The starting design was a 72-residue minibinder of three helices, modelled against the nitrogen fixation protein NifU from Lactobacillales with its second helix lying along the target. All structures and effects described here are computed predictions that have not been verified by measurement.

Target sequence: MRSKRLEMLYKTLIKEHSNNPSNKKSLADATGEIELFNPSCGDLIVVQFKLDGDILTEVCFEGQGCAISMASASMMSELMQGKTLNEVNNLIETFYQLVQGNEDIDTESLKDAVYLEGVSKFPTRIRCATLSWHALEQGLEEYE

Starting design: RSERRRREIEELFEEARELLARHRDDPEAGEIILITLSYIIKHDLGLSPEERARAEALLDELVAEHQRAQAQ

Structure prediction before any mutation:
């Protein structure tokens, strides 16, 4: 009998993250907050975070948009909890290379976000996939 | 061996076409299906470089088919 591998992954990874995103909430007393809008497809994301020294202790987001942008924000928020700023910057760069089709990357470090690598086949969706990662990166640069 | 891998690739693409047909009225679902298929080809089946190159060519054809169908 034929495998249902594709259907299982399609439903349980990207669809689940987009329908029931992790960490979609507001933070009380956030260290920083950044709002970004993707004018190409109308996605809006607000990322909030807490820093304790150089540790990113909490990452949350709000907003609305396409399934890819919401799933990516959910995956990013899960990944970044408890990371050092150096680890966060490395993970952001690794993800940017992933969605641009670079194969010489540490995919294991990206956890569920690795499932978005095929976004490289849809260049107009790359901005959707990276929006929340850009918001975190810009927010950290502004609040150091 | 290589015959088994070829059959696995064929079955995967048959499944992909069935899913795309089931979701023909939902272009975003089609994109997500194809994104997931790309992940499986690159990471989940343990394909040799030659096998992966063949599967990637099939994927590129399927992506192009999907995009043409959405333009109509």
């Amino acid at each position: 009998m034929r495998s249902k591998r594709l259907e299982m992954l399609y439903k349980t990874l990207i669809k689940e993250h987009s329908n029931n995103p992790s960490n979609k909430k507001s933070l009380a007393d956030a260290t920083g907050e950044i709002e970004l809008f993707n004018p190409s497809c109308g996605d809006l994301i607000v990322v909030q975070f807490k820093l304790d020294g150089d540790i990113l202790t909490e990452v949350c987001f709000e907003g609305q948009g396409c399934a890819i942008s919401m799933a990516s924000a959910s995956m990013m928020s899960e990944l970044m909890q408890g990371k050092t700023l150096n680890e966060v910057n490395n993970l952001i760069e690794t993800f940017y290379q992933l969605v641009q089709g670079n194969e010489d990357i540490d995919t294991e470090s990206l956890k569920d976000a690795v499932y978005l690598e095929g976004v490289s086949k849809f260049p107009t969706r790359i901005r959707c996939a990276t929006l929340s990662w850009h918001a975190l990166e810009q927010g950290l640069e502004e609040y150091e | 061996r290589s015959e088994r891998r070829r059959r696995e690739i064929e079955e995967l693409f048959e499944e992909a076409r069935e899913l795309l047909a089931r979701h023909r009225d939902d272009p975003e679902a089609g994109e997500i299906i194809l994104i997931t298929l790309s992940y499986i080809i690159k990471h989940d089946l343990g394909l040799s470089p030659e096998e992966r190159a063949r599967a990637e060519a099939l994927l590129d054809e399927l992506v192009a088919e999907h995009q043409r169908a959405q333009a109509q």

On the binder's helix 2, I32, I35, T36, Y39 and I40 covered a largely hydrophobic surface that included target L6, L9, Y10, I14, Y115 and F122. Helix 1 lay beside target L6 and E7, and helix 3 beside target K121 and F122. Below, residues belong to the binder unless marked as the target's.

The first variant carried S38H in helix 2, where serine had hydrogen-bonded to target E117. It was predicted to bind better and became the working design. Histidine rested against target E117 and G118, and H43 gained a hydrogen bond to target E117. The larger ring probably covered this surface more fully, outweighing salt bridges lost from helix 3.

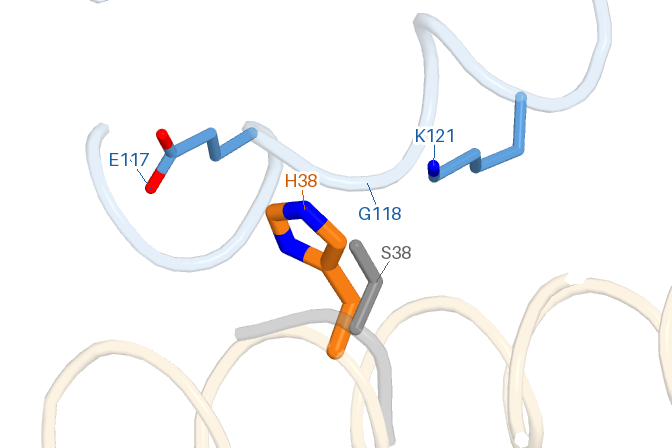
S38H beside target E117, G118 and K121, with the old side chain gray, the new one orange and target residues blue. These views use one predicted model apiece and draw its polar contacts as dashes; the text follows the consensus of the predictions, so the two can differ.

E56I and V63I were made together in helix 3. E56 had sat near the like-charged target E103, and V63 against target F122. The modelled consequence was strengthened binding, and both changes joined the working design. I63 reached target K121 as well as F122, while I56 only grazed that lysine. Relief of charge repulsion and fuller packing could each have contributed.

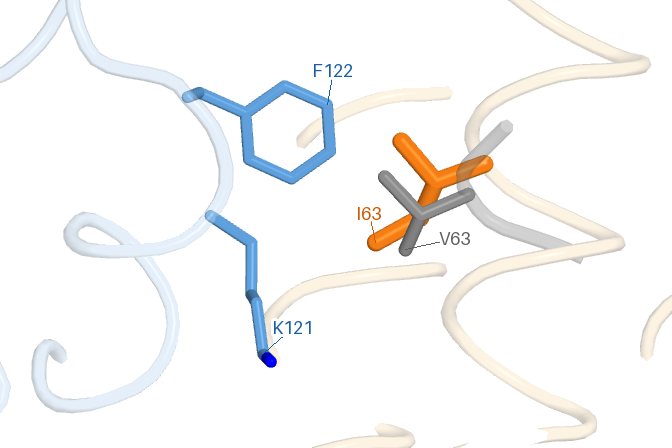
V63I with target K121 and F122.

The next variant paired R22K in helix 1 with Q67H in helix 3. R22 had formed a salt bridge with target E7, and Q67 had brushed target F122. The predicted effect on binding was negligible, and neither change was kept. Lysine retained the bridge and histidine remained peripheral, suggesting that either positive side chain served at position 22.

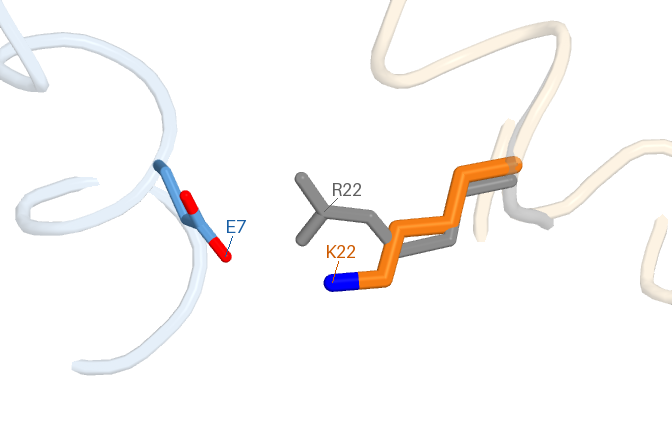
R22K with target E7.

T36Y replaced a threonine in the middle of helix 2 that nestled among target L6, L9 and Y10. The change hurt predicted binding and was dropped. Tyrosine lay against target L9, Y10, L13 and I14, while I32, I35 and Y39 lost contact with target K15, I14 and L13, respectively. The rigid ring may have crowded its neighbours off the surface.

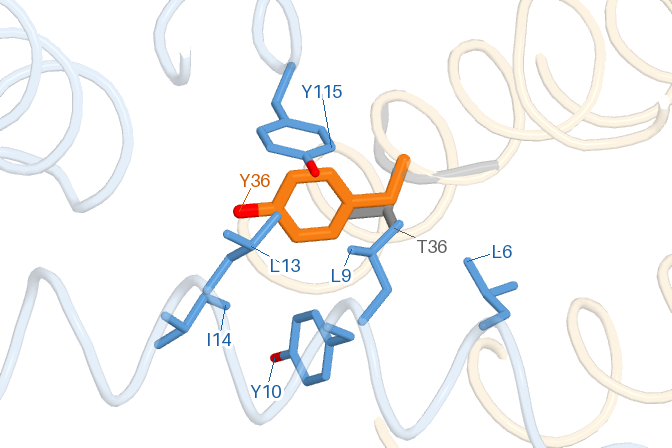
T36Y among target L6, L9, Y10, L13, I14 and Y115.

E31Y altered a helix 2 glutamate that touched target F122 and formed a salt bridge with target R125. For computed binding it was inconsequential, and E31 stayed. Tyrosine contacted target I68, F122 and R125, and E28 took over the bridge, which plausibly compensated for the missing charge.

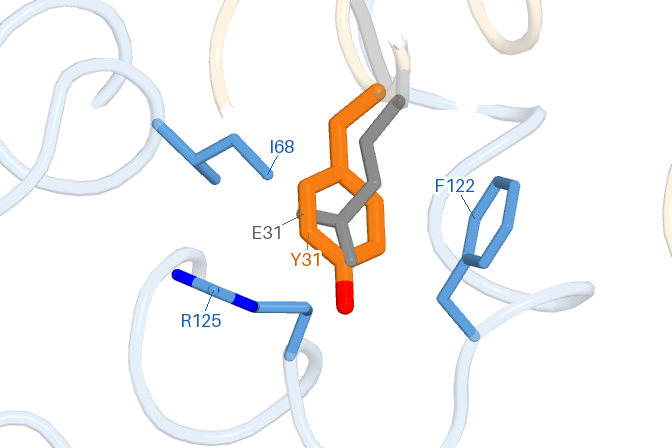
E31Y with target I68, F122 and R125.

E31L replaced the same glutamate, together with L45W at a loop leucine that leaned on target R5. This variant was expected to bind about equally and was not adopted. L31 met target I68, F122 and R125, whereas W45 hardly reached target R5. Hydrophobic contact at position 31 apparently could stand in for the salt bridge.

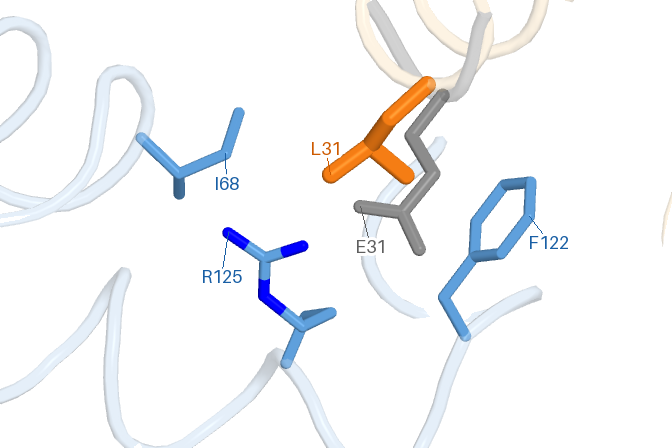
E31L with target I68, F122 and R125.

E31N was then combined with L34Y, changing two helix 2 residues that both rested on target F122. The predicted consequence was greatly weakened binding, and the pair was discarded. N31 only skimmed target I68, F122 and R125, while Y34 spread across target G118, K121 and F122. Asparagine offered neither glutamate's charge nor the packing of leucine or tyrosine, a possible cause, although the added bulk at position 34 could also have been responsible.

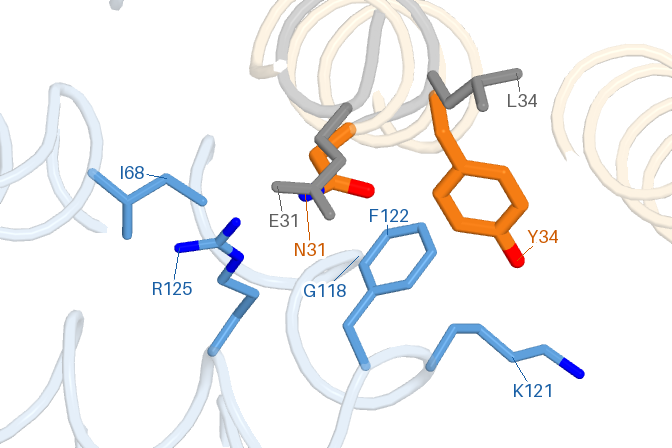
E31N and L34Y with target I68, G118, K121, F122 and R125.

Y39F removed the hydroxyl from a helix 2 ring lying against target L13 and Y115. It had essentially no effect on modelled binding, and tyrosine was retained. Phenylalanine kept the same partners, implying that the hydroxyl added little.

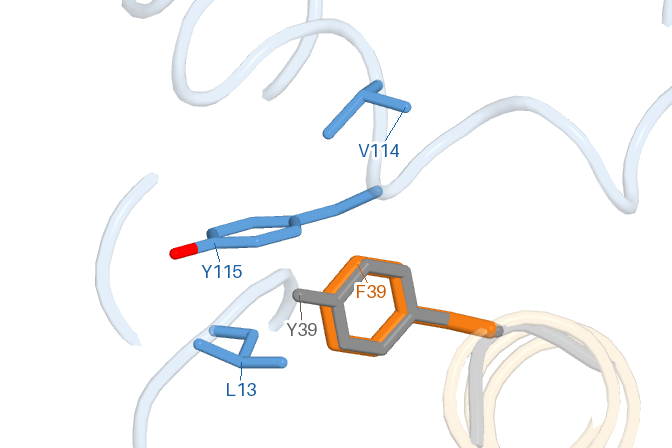
Y39F with target L13, V114 and Y115.

E18Q neutralized a helix 1 glutamate that had paired with target R2 at the start but had no stable partner in the working design. The change was neutral for predicted binding and was not kept. Glutamine also found no lasting contact, consistent with a peripheral position.

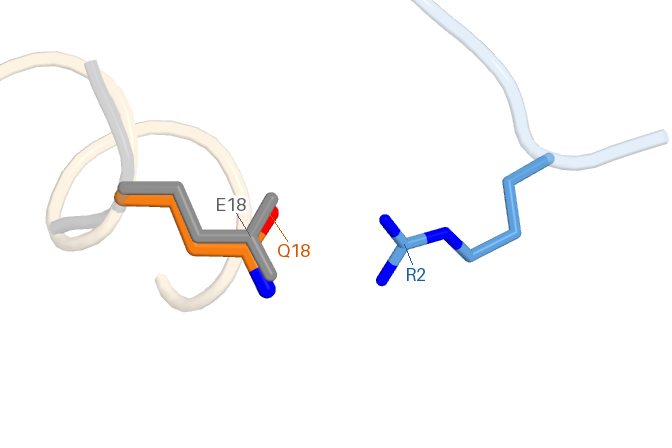
E18Q with target R2.

Y39K and H43S came together in helix 2. Y39 had contacted target L13 and Y115, while H43 touched target V114 and hydrogen-bonded to target E117. For computed binding the pair was harmful, and it was set aside. K39 kept only target Y115, and S43 made no persistent contact. Losing either ring could have left hydrophobic surface uncovered, and the two effects were not separated.

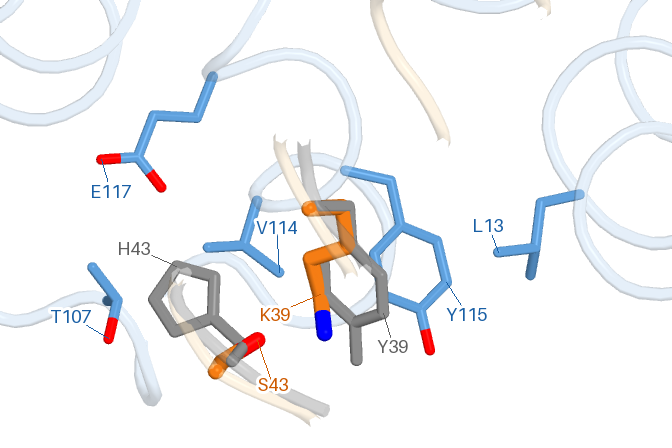
Y39K and H43S with target L13, T107, V114, Y115 and E117.

H23L in helix 1 accompanied T36M in helix 2. H23 had lightly touched target Y10, and T36 had sat among target L6, L9 and Y10. The variant was predicted to bind about equally, leaving the working design unchanged. L23 had no stable contact, and M36 extended to target L9, L13 and Y115. Flexible methionine may have adapted to a space that tyrosine could not.

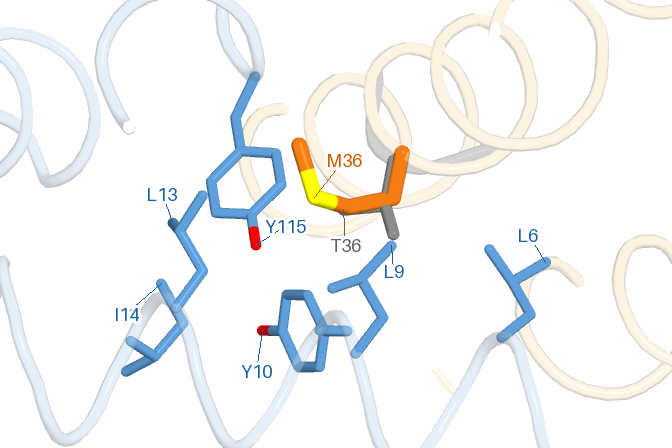
T36M among target L6, L9, Y10, L13, I14 and Y115.

H38T was combined with Y39F in helix 2, where H38 had covered target E117, G118 and K121, and Y39 target L13 and Y115. The result was weakened binding in the model, and the pair was rejected. T38 touched only target G118, and F39 shifted to target L9, V114 and Y115. Since Y39F alone had been neutral, the reduced coverage at position 38 was the likelier cause.

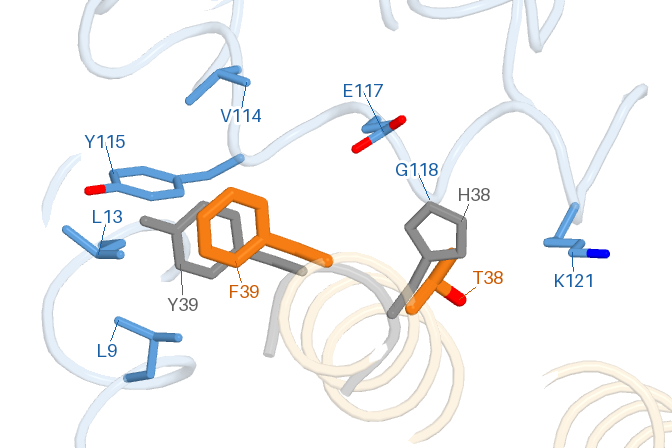
H38T and Y39F with target L9, L13, V114, Y115, E117, G118 and K121.

I40W and K42G also lay in helix 2. I40 had fitted against target R5, L6 and L9, and K42 had formed salt bridges with target E103 and E117. The predicted effect on binding was unfavorable, and neither was kept. W40 lost target L6, glycine removed the lysine's bridges, and D44 parted from target R5. Tryptophan's bulk, the lost charge pairs or glycine's poor helix propensity could each account for this.

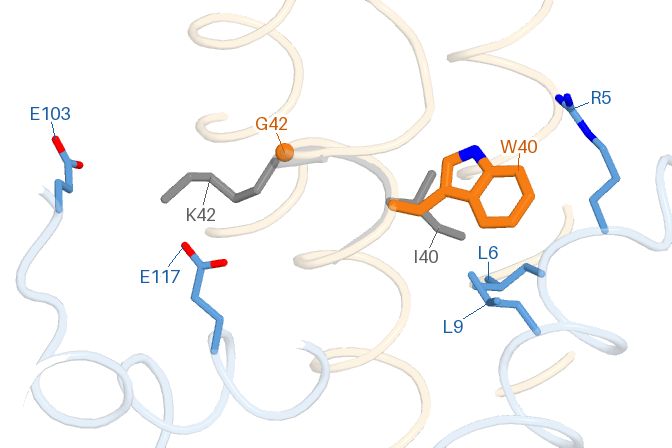
I40W and K42G with target R5, L6, L9, E103 and E117.

A16V enlarged a helix 1 alanine that just reached target L6. The change was neutral for modelled binding and was not carried forward. Valine met target L9, while E15 traded its hydrogen bonds to the backbone of target L6 and E7 for bonding to target Y10. The gains and losses seemingly cancelled.

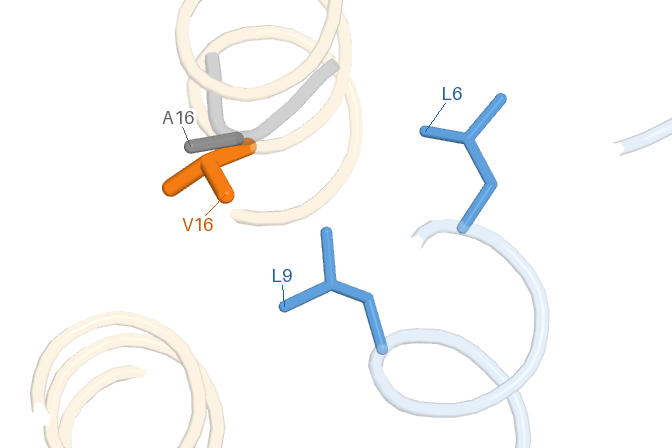
A16V with target L6 and L9.

H43R and D44V altered the end of helix 2, where H43 had engaged target V114 and E117, and D44 had formed a salt bridge with target R5. For predicted binding the pair made little difference, and the working design stood. R43 touched target T107 and formed a salt bridge with target E117, perhaps offsetting valine's faint contact with target R5.

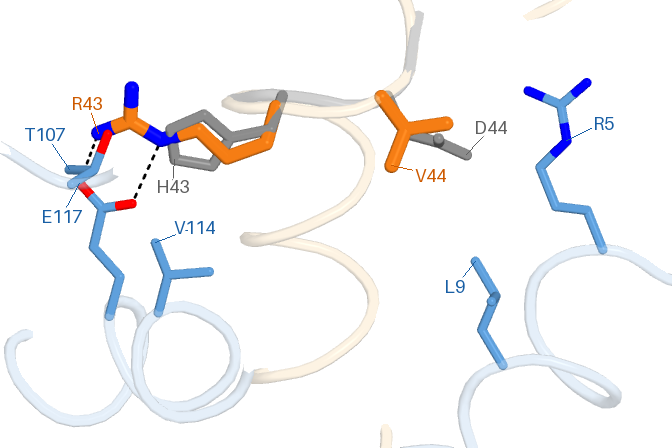
H43R and D44V with target R5, L9, T107, V114 and E117.

E15Q changed a helix 1 glutamate that touched target K4 and hydrogen-bonded to the backbone of target L6 and E7, close to the latter's negative charge. The variant was expected to bind about as well and was not adopted. Glutamine instead bonded to the backbone of target S3. That bond and reduced repulsion may have balanced the losses.

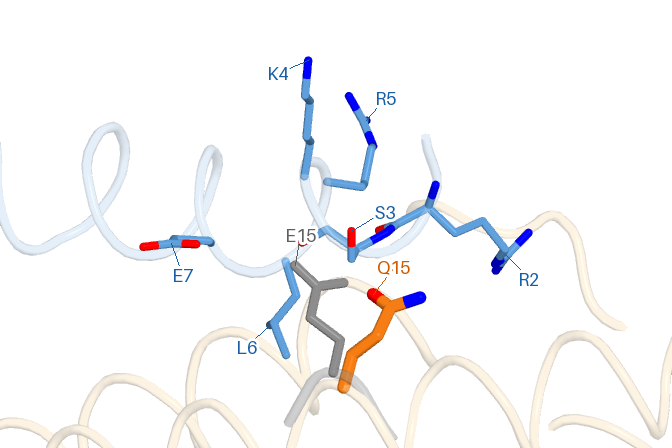
E15Q with target R2, S3, K4, R5, L6 and E7.

A16Y and H23I replaced helix 1 residues in marginal contact with target L6 and Y10, respectively. The computed consequence was much weaker binding, and both were dropped. Y16 pressed against target R5 and L9, I23 remained marginal, and E15 lost its bonds to the target backbone. Those bonds had also disappeared in the neutral A16V and E15Q variants, so their loss alone did not explain the result. Crowding by tyrosine was plausible, though a role for H23I was not excluded.

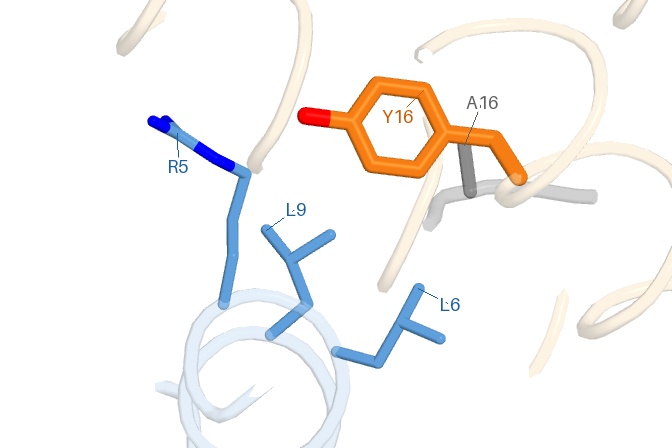
A16Y with target R5, L6 and L9.

I63Q put a polar side chain in helix 3, where isoleucine had rested on target K121 and F122. The change hurt predicted binding and was not kept. Glutamine still touched target F122 and hydrogen-bonded to the backbone of target K121, but several helix 2 contacts lapsed. A branched hydrophobic residue probably suited this aromatic surface better.

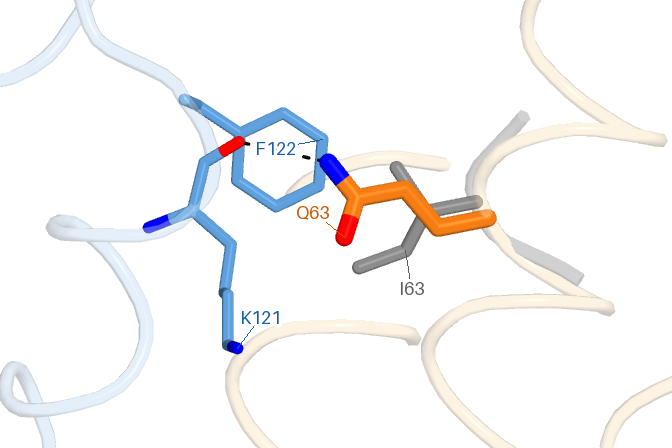
I63Q with target K121 and F122.

The best design overall carried S38H, E56I and V63I. It was predicted to bind better than the starting design, with a confidently modelled interface.

Final design: RSERRRREIEELFEEARELLARHRDDPEAGEIILITLHYIIKHDLGLSPEERARAIALLDELIAEHQRAQAQ

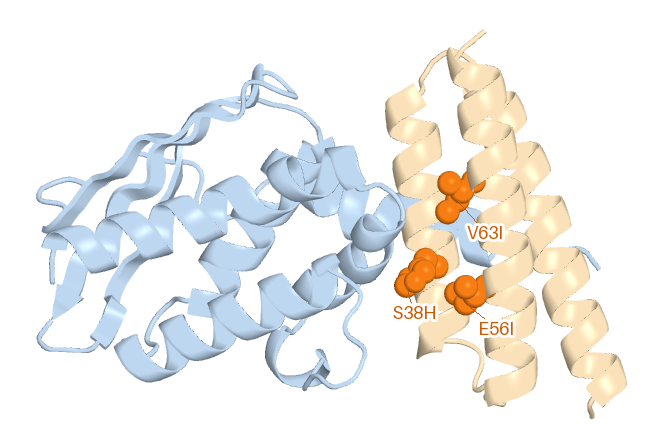
The final complex, with the target pale blue, the binder pale orange and side chains that differ from the start as orange spheres.

Taken together, the predictions favored a binder whose helix 2 laid I32, I33, I35, T36, Y39 and I40 over the hydrophobic surface around target L6, L9, Y10, L13, I14 and Y115. They preferred histidine to serine or threonine at position 38, accepted threonine or methionine at 36, and accepted tyrosine or phenylalanine at 39. Around target F122, they favored a branched hydrophobic residue at 63, and at 31 either a glutamate paired with target R125 or a sizeable hydrophobic side chain. Removing the negative charge at 56, near target E103, was favored in combination with V63I. At the rim, the best model matched R22 to target E7, K42 to target E103 and E117, D44 to target R5 and D60 to target K121, although several rim substitutions were tolerated.

The predictions disfavored tyrosine at 36 and glutamine at 63. With less certainty about the individual change responsible, they also argued against large aromatic residues at 16, 34 and 40, asparagine at 31, glycine at 42, and removing the rings at 39 and 43 together.